# Study Guide: An Antibody Fv on a Glutaredoxin-Domain Protein

The target is a glutaredoxin domain-containing protein from the archaeon Candidatus Methanollivieraceae, and the sequence here may be one domain of it. The binder is an antibody Fv, a heavy and a light variable domain. Residues are numbered sequentially along each chain as shown.

Target sequence: MHKNRRFLAYGNQRFPTIKIFTLPVCPKCHLLMDKMEELGIKFEELTMTDPEPQTELLMNDIYTNVTPVLFLNGRYYTHRDLFDGEYVRENIIKLLEGREVK

Starting heavy and light chains: VH: QVQLKESGPGLVAPSQSLSITCTVSGFSRDVSQDHWVRQPPGKGLEWLGVIRANGKTSYNSALMSRVSISKDNSKSQVFLKMKSLQTDDTAMYYCARVVFIKGPDGHQHVYWGQGTSVTVSS VL: QAVVTQESALTTSPGETVTLTCRSSTGAVTEINKANWVQEKPDHLFTGLIGGTSNRNPGVPARFSGSLIGDKAALTITGAQTEDEAIYFCALWINRKWVFGGGTKLTVL

The site centres on a target helix running from His30 to Leu39, with acidic residues at Asp34, Glu37 and Glu38. Beside it lie the loop from Gly40 to Phe43, the loop at Glu86 and Tyr87, and the tail at Glu100 to Lys102. All structures and binding effects here are computed, not measured, and any of them may be mistaken.

Each mutant below is built on the running best, the most favourably scored design up to that point. Try to answer each problem before reading its solution.

## Heavy-chain loops and the acidic helix

Problem: In the heavy chain's third loop, two swaps are made together, Lys102Asp and Gln108Arg. How does the mutant compare with the starting design?

Solution: It is far inferior by the score, so the starting design remains the running best. There, heavy Lys102 forms a salt bridge with target Glu100, and heavy Gln108 lightly touches target Glu38. The mutant has no reliable predicted pose, so its new contacts can't be read. A likely factor is charge, since Asp102 would set a negative group near the negative Glu100. The share owed to Gln108Arg is unknown.

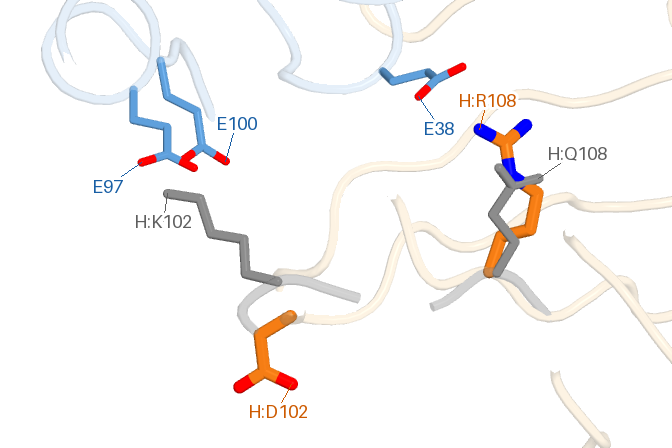
Close-up of heavy Lys102Asp and Gln108Arg, laid onto the earlier design's pose, with old side chains gray, new ones orange and target Glu38, Glu97 and Glu100 blue. Each close-up shows one of several predicted models, with close polar atoms joined by dashes; the discussion ignores those that don't recur across predictions.

Problem: Heavy Arg52Leu, in the second loop, is paired with light Asn95Ser, in the third. What happens?

Solution: By the score this mutant is far inferior, and the running best stands. Heavy Arg52 packs against target Glu37 and forms a salt bridge with it, while light Asn95 makes only slight contact with target His30. Again the model settles on no trustworthy pose. Leucine has no charge to offer Glu37, which may explain much of the loss, though the two swaps aren't tested apart.

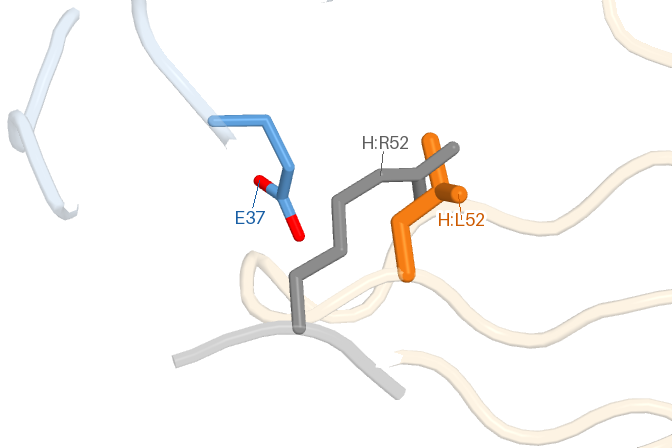
Close-up of heavy Arg52Leu with target Glu37.

Problem: Heavy Asn54Tyr, in the second loop, is combined with light Trp93Arg, in the third. Better or worse?

Solution: This mutant is superior by the score and becomes the running best. Heavy Asn54 only grazes the target from Glu37 to Phe43. Tyr54 hydrogen-bonds to the backbone of Gly40 and packs on Ile41 and Lys42. Light Trp93 packs on and hydrogen-bonds to Asp34, whereas Arg93 forms salt bridges with both Asp34 and Glu38. Two contacts disappear: heavy Lys56 on Phe43, and the salt bridge from light Lys34 to Glu38. The gains plausibly outweigh them, as a positive side chain suits this acidic stretch, but the swaps share the credit.

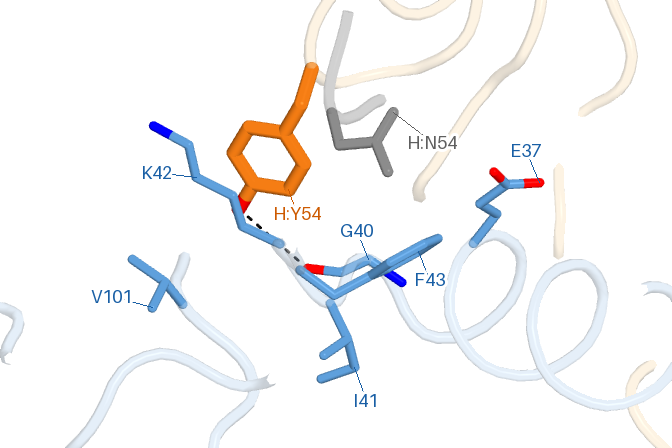
Close-up of heavy Asn54Tyr with target Glu37, Gly40, Ile41, Lys42, Phe43 and Val101.

## Light-chain loops along the helix

Problem: Two arginines in the light chain's third loop are replaced by aromatics, Arg93Tyr and Arg96Phe. What is the effect?

Solution: The mutant is far inferior by the score and isn't carried forward. In the running best, light Arg93 bridges target Asp34 and Glu38, and light Arg96 bridges Asp34 and Glu37 while packing on His30 and Met33. Tyr93 and Phe96 keep only faint contact, and the binder adopts a different pose. Losing two positive charges facing three acids is the probable reason.

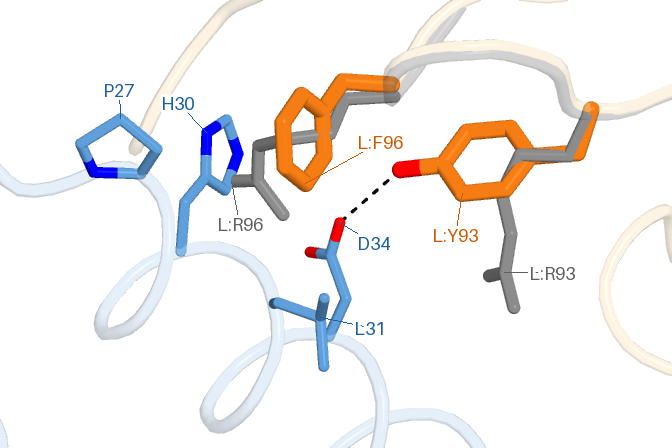
Close-up of light Arg96Phe and Arg93Tyr, with the old binder laid onto the new pose and target Pro27, His30, Leu31 and Asp34 drawn.

Problem: Three swaps come together: heavy Ala53Tyr in the second loop, with light Ile32Val and Lys34Tyr in the first. How does the mutant fare?

Solution: It is inferior by the score, and the running best is kept. Several contacts nonetheless look richer. Light Val32 keeps Leu31 and Glu86 and adds Tyr87, light Thr30 gains packing and a hydrogen bond at Glu86, and light Tyr34 hydrogen-bonds to Glu38. Heavy Tyr53, where alanine had no steady contact, just reaches Lys102. On the other side, light Arg93 loses its salt bridge with Glu38. That lost charge pairing may matter, but the contacts don't settle the question.

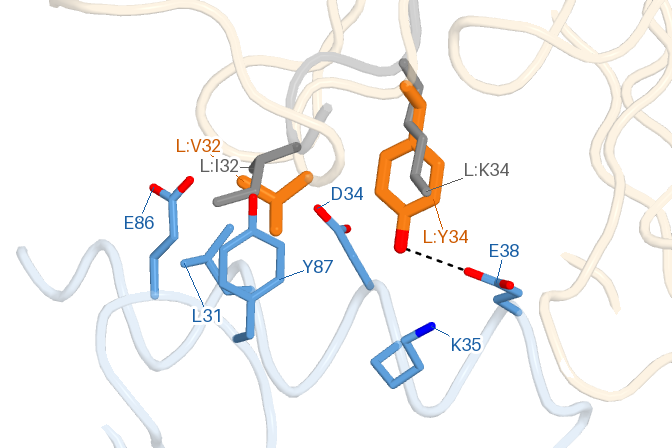
Close-up of light Ile32Val and Lys34Tyr with target Leu31, Asp34, Lys35, Glu38, Glu86 and Tyr87.

## The Gly40 to Lys42 loop and its surroundings

Problem: Heavy Tyr54Thr, in the second loop, is joined by heavy Lys102Tyr, in the third. What does the score say?

Solution: The verdict is far inferior, with no change to the running best. Heavy Tyr54 had been hydrogen-bonding to the Gly40 backbone and packing on Ile41 and Lys42, and heavy Lys102 had been bridging Glu100. No dependable pose emerges for the mutant. Threonine is too small to cover what tyrosine covers, and tyrosine lacks lysine's charge, so either swap could contribute.

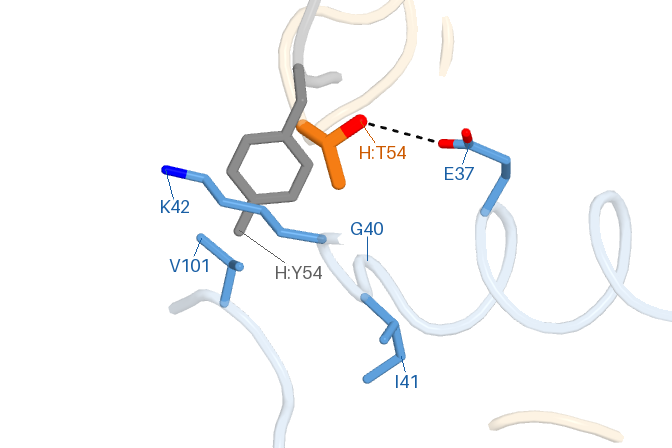
Close-up of heavy Tyr54Thr with target Glu37, Gly40, Ile41, Lys42 and Val101.

Problem: Heavy Ala53Tyr and light Ile32Val appear together again, this time with heavy His107Leu in the third loop and with light Lys34 left alone. Does the result differ?

Solution: Yes, this mutant is superior by the score and is the new running best. Light Val32 again adds Tyr87 to Leu31 and Glu86, and light Thr30 again packs on and hydrogen-bonds to Glu86. Heavy Tyr53 lightly touches Gly40 and Val101, while position 107 has no steady contact before or after. The earlier trio differs both in carrying Lys34Tyr and in lacking His107Leu, so the comparison can't say which difference counts.

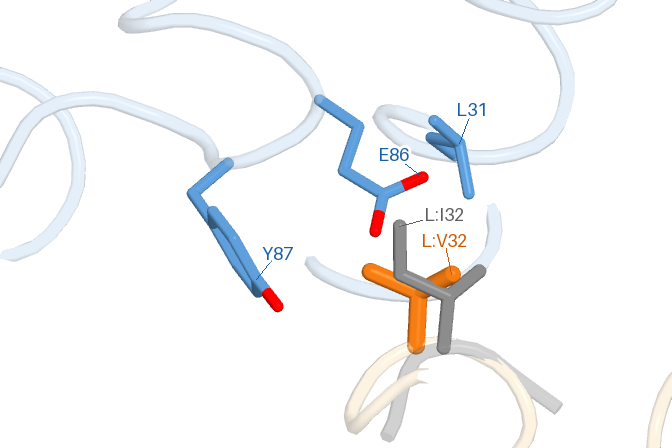
Close-up of light Ile32Val with target Leu31, Glu86 and Tyr87.

Problem: Heavy Val31Trp, in the first loop, is paired with light Lys34Tyr. What follows?

Solution: This pair is inferior by the score, so the running best holds. Heavy Val31 packs on Gly40. Trp31 packs on Leu39 as well and hydrogen-bonds to the Glu38 backbone, and light Tyr34 packs on and hydrogen-bonds to Glu38. Heavy Gln33 and Tyr54 both gain hydrogen bonds to Glu37. In exchange, Tyr54 leaves Gly40 and Ile41, and light Arg93 loses its salt bridge with Glu38. The new contacts perhaps come at the cost of better ones, including a charge pair.

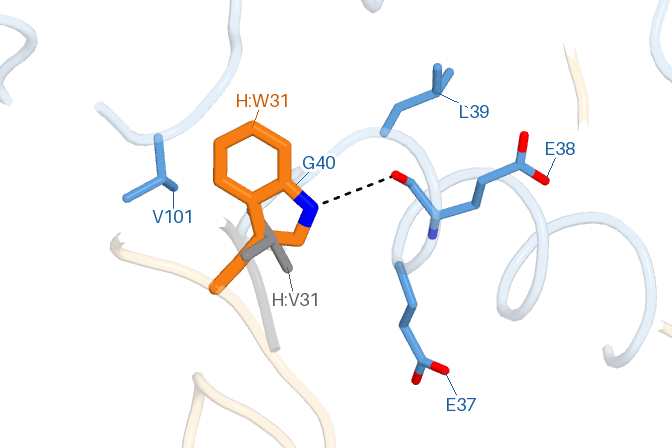
Close-up of heavy Val31Trp, with the old binder laid onto the new pose and target Glu37, Glu38, Leu39, Gly40 and Val101 drawn.

## Loop tips on both chains

Problem: Heavy Phe100Asn, in the third loop, is tested with light Val32Ile, in the first. What is the outcome?

Solution: The mutant is inferior by the score and is set aside. Heavy Asn100 still packs on Glu38 as phenylalanine did, and light Ile32 touches the same Leu31, Glu86 and Tyr87 as valine. Light Lys34 even gains a salt bridge with Glu38, though light Thr30 no longer packs on Glu86. These contacts don't clearly explain the drop.

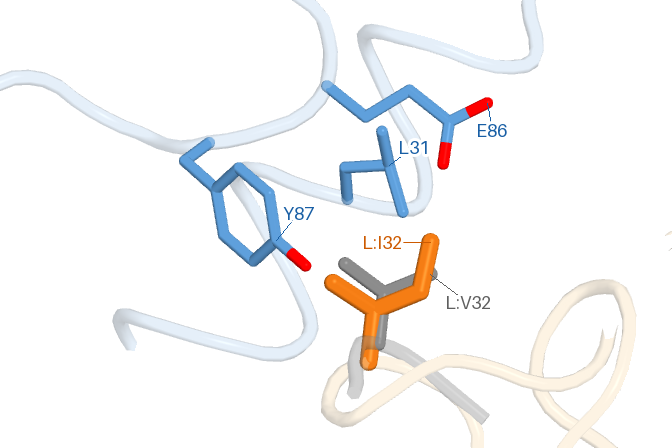
Close-up of light Val32Ile with target Leu31, Glu86 and Tyr87.

Problem: Heavy Val31Trp returns, now with heavy Tyr54Asn. Better, worse or level?

Solution: By the score it is inferior, and the running best is unchanged. Trp31 packs on Gly40 just as valine does. Asn54 hydrogen-bonds to Glu37 but gives up the bond to the Gly40 backbone and the packing on Gly40, Ile41 and Lys42. Heavy Tyr53 partly compensates, packing on Glu37 and Gly40 and hydrogen-bonding to the Ile41 backbone. Asparagine's smaller, non-aromatic side chain probably covers this loop less well.

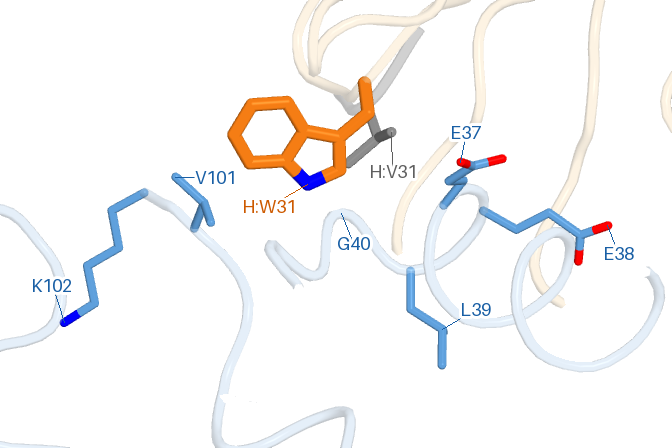
Close-up of heavy Val31Trp with target Glu37, Glu38, Leu39, Gly40, Val101 and Lys102.

Problem: Neighbouring tyrosines in the heavy chain's second loop change to Tyr53His and Tyr54Trp. Does a larger aromatic at position 54 serve as well?

Solution: Not in this pairing, which is inferior by the score and leaves the running best in place. Trp54 packs on Ile41, Lys42 and Phe43, but the hydrogen bond to the Gly40 backbone is gone. His53 keeps a slight touch on Val101. Light Arg93 gains a salt bridge with Glu37, yet light Thr30 loses both its contacts with Glu86, and light Val32 stops packing there. The lost polar contacts may outweigh the added aromatic surface.

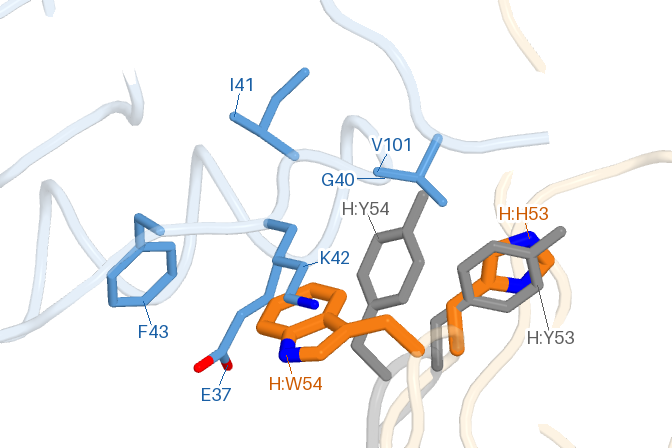
Close-up of heavy Tyr54Trp and Tyr53His with target Glu37, Gly40, Ile41, Lys42, Phe43 and Val101.

Problem: Heavy Arg52Lys keeps a positive charge in the second loop, while light Arg93Asn removes one from the third. What results?

Solution: A far inferior mutant by the score, and the running best stays. Heavy Lys52 does form a salt bridge, but with Asp34 rather than Glu37, in a different overall pose. Light Asn93 has no steady contact where Arg93 bridged Asp34 and Glu38. Loss of that light-chain charge is a reasonable suspect, though Arg52Lys can't be cleared.

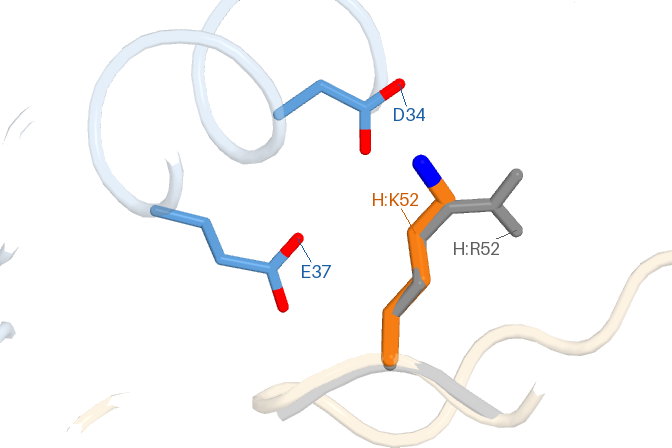
Close-up of heavy Arg52Lys, with the old binder laid onto the new pose and target Asp34 and Glu37 drawn.

## The ends of the helix and beyond

Problem: Light Asn95His and Arg96Ser sit side by side in the third loop. How do they score?

Solution: Together they are inferior, and the running best is retained. Light Asn95 had hydrogen-bonded to His30, and light Arg96 had bridged Asp34 and Glu37 while packing on His30 and Met33. His95 finds no steady partner, Ser96 only brushes Asp34, and the pose changes. Serine is short and uncharged, which fits the loss of both salt bridges.

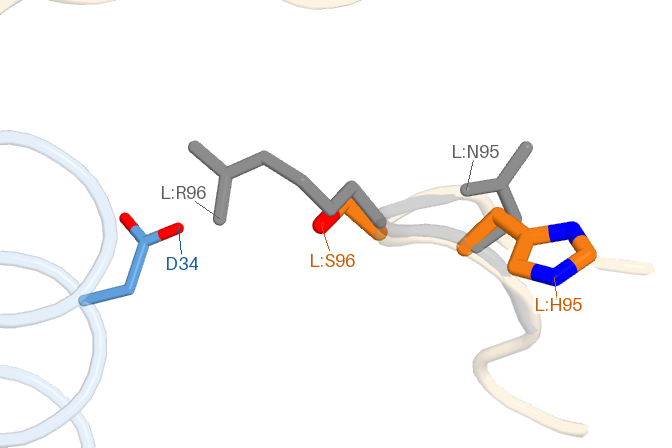
Close-up of light Arg96Ser and Asn95His, with the old binder laid onto the new pose and target Asp34 drawn.

Problem: Heavy Val31Trp and light Lys34Tyr reappear together, with light Glu31Thr added in the first loop. Does the third swap matter?

Solution: The trio is about level with the running best by the score, and it isn't adopted. Without Glu31Thr, the same pair on the same background was inferior, so this swap seems to help in that setting. Light position 31 touches Tyr87 only lightly either way; removing a negative charge near an acidic surface may be what helps. Elsewhere, light Tyr34 packs on Asp34 and Glu38 and hydrogen-bonds to Glu38, while heavy Tyr54 loses its packing on Gly40, Ile41 and Lys42.

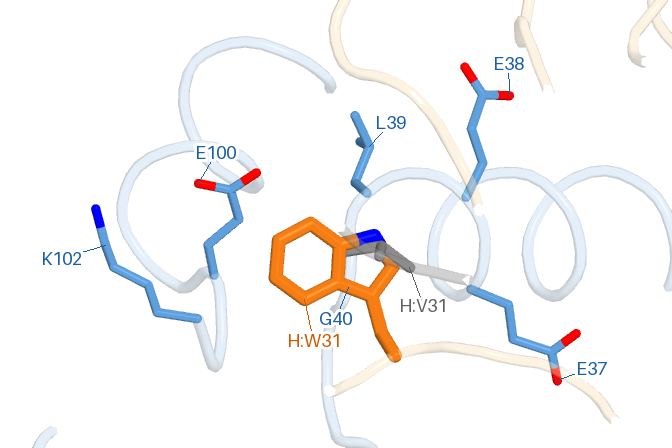
Close-up of heavy Val31Trp with target Glu37, Glu38, Leu39, Gly40, Glu100 and Lys102.

Problem: Two lysines become arginines, heavy Lys56Arg in the second loop and light Lys34Arg in the first. Does the kind of positive side chain make a difference?

Solution: This mutant is superior by the score and becomes the running best. Heavy Lys56 packs on Phe43. Arg56 keeps that packing, adds salt bridges with Glu37 and Glu45, and hydrogen-bonds to the Phe43 backbone. Light Lys34 barely met Glu38, whereas Arg34 forms a salt bridge with it, despite lying close to the like-charged Lys35. Arginine's larger, charged group probably suits these acids, though the two swaps aren't separated.

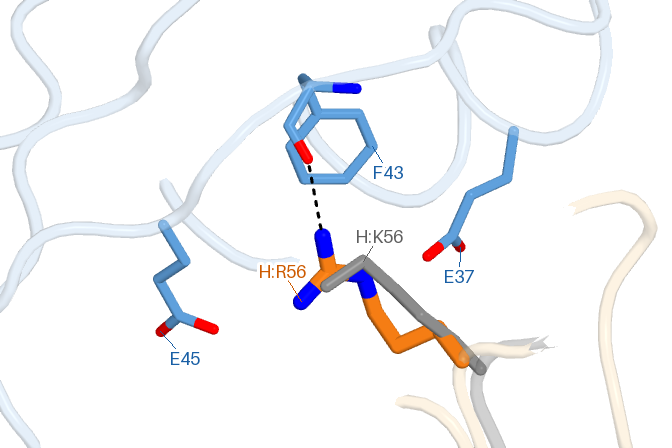
Close-up of heavy Lys56Arg with target Glu37, Phe43 and Glu45.

Problem: Three heavy-chain swaps are made at once: Asp30Phe in the first loop, with Tyr53Gly and Arg56Lys in the second. What becomes of the design?

Solution: It is far inferior by the score, so the running best is kept. Lys56 only skims Glu45, having lost the arginine's salt bridges, backbone hydrogen bond and packing. Phe30 and Gly53 have no steady contacts, where Asp30 and Tyr53 had slight ones. The pose shifts, heavy Tyr54 loses its packing on Gly40 and its hydrogen bond to the Val101 backbone, and light Asn95 loses His30. The weaker charge pairing at position 56 is a plausible part of the cause.

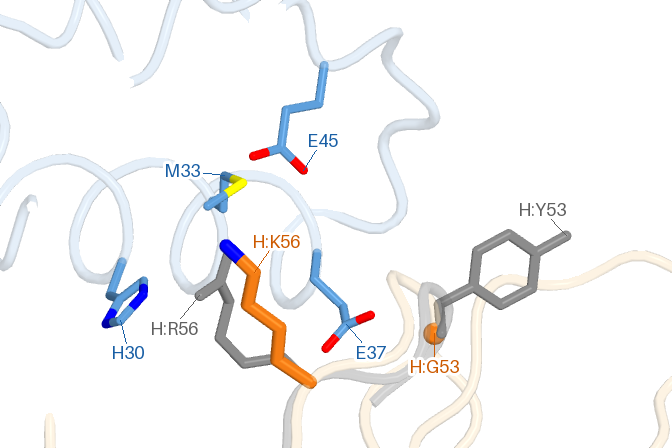
Close-up of heavy Arg56Lys and Tyr53Gly, with the old binder laid onto the new pose and target His30, Met33, Glu37 and Glu45 drawn.

## The complete interface

The overall best is the mutant with heavy Lys56Arg and light Lys34Arg. It also carries heavy Ala53Tyr, Asn54Tyr and His107Leu, and light Ile32Val and Trp93Arg. It is far superior to the starting design by the score, and its predicted interface is a confident one.

Final heavy and light chains: VH: QVQLKESGPGLVAPSQSLSITCTVSGFSRDVSQDHWVRQPPGKGLEWLGVIRYYGRTSYNSALMSRVSISKDNSKSQVFLKMKSLQTDDTAMYYCARVVFIKGPDGLQHVYWGQGTSVTVSS VL: QAVVTQESALTTSPGETVTLTCRSSTGAVTEVNRANWVQEKPDHLFTGLIGGTSNRNPGVPARFSGSLIGDKAALTITGAQTEDEAIYFCALRINRKWVFGGGTKLTVL

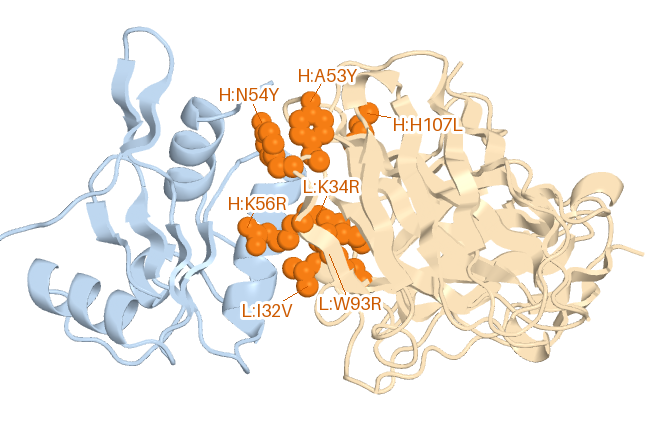
The whole final complex, with the target pale blue, the binder pale orange and the side chains that differ from the start shown as orange spheres.

## What this target wants from a binder

The predictions favor positive side chains facing the acidic helix. Arginine at heavy 52 and at light 93 and 96 pairs with Asp34, Glu37 and Glu38, and every mutant that replaces one of them scores worse. Arginine at heavy 56 and light 34 appears to extend the pattern, and lysine at heavy 102 answers Glu100. Because swaps came in groups, the weight of each position remains uncertain.

Beside the helix, the loop from Gly40 to Lys42 seems to want a tyrosine at heavy 54, which can both pack and hydrogen-bond. Threonine, asparagine and tryptophan there all appear in losing mutants. Near Glu86 and Tyr87, a small apolar residue at light 32 fits. Valine and isoleucine make similar contacts, so the choice between them is open.

What to avoid is an acid facing Glu100, or a neutral residue where an arginine meets the helix. Extra contacts are no guarantee either: tryptophan at heavy 31 never improves on the running best in the three mutants that carry it, even when it adds contacts.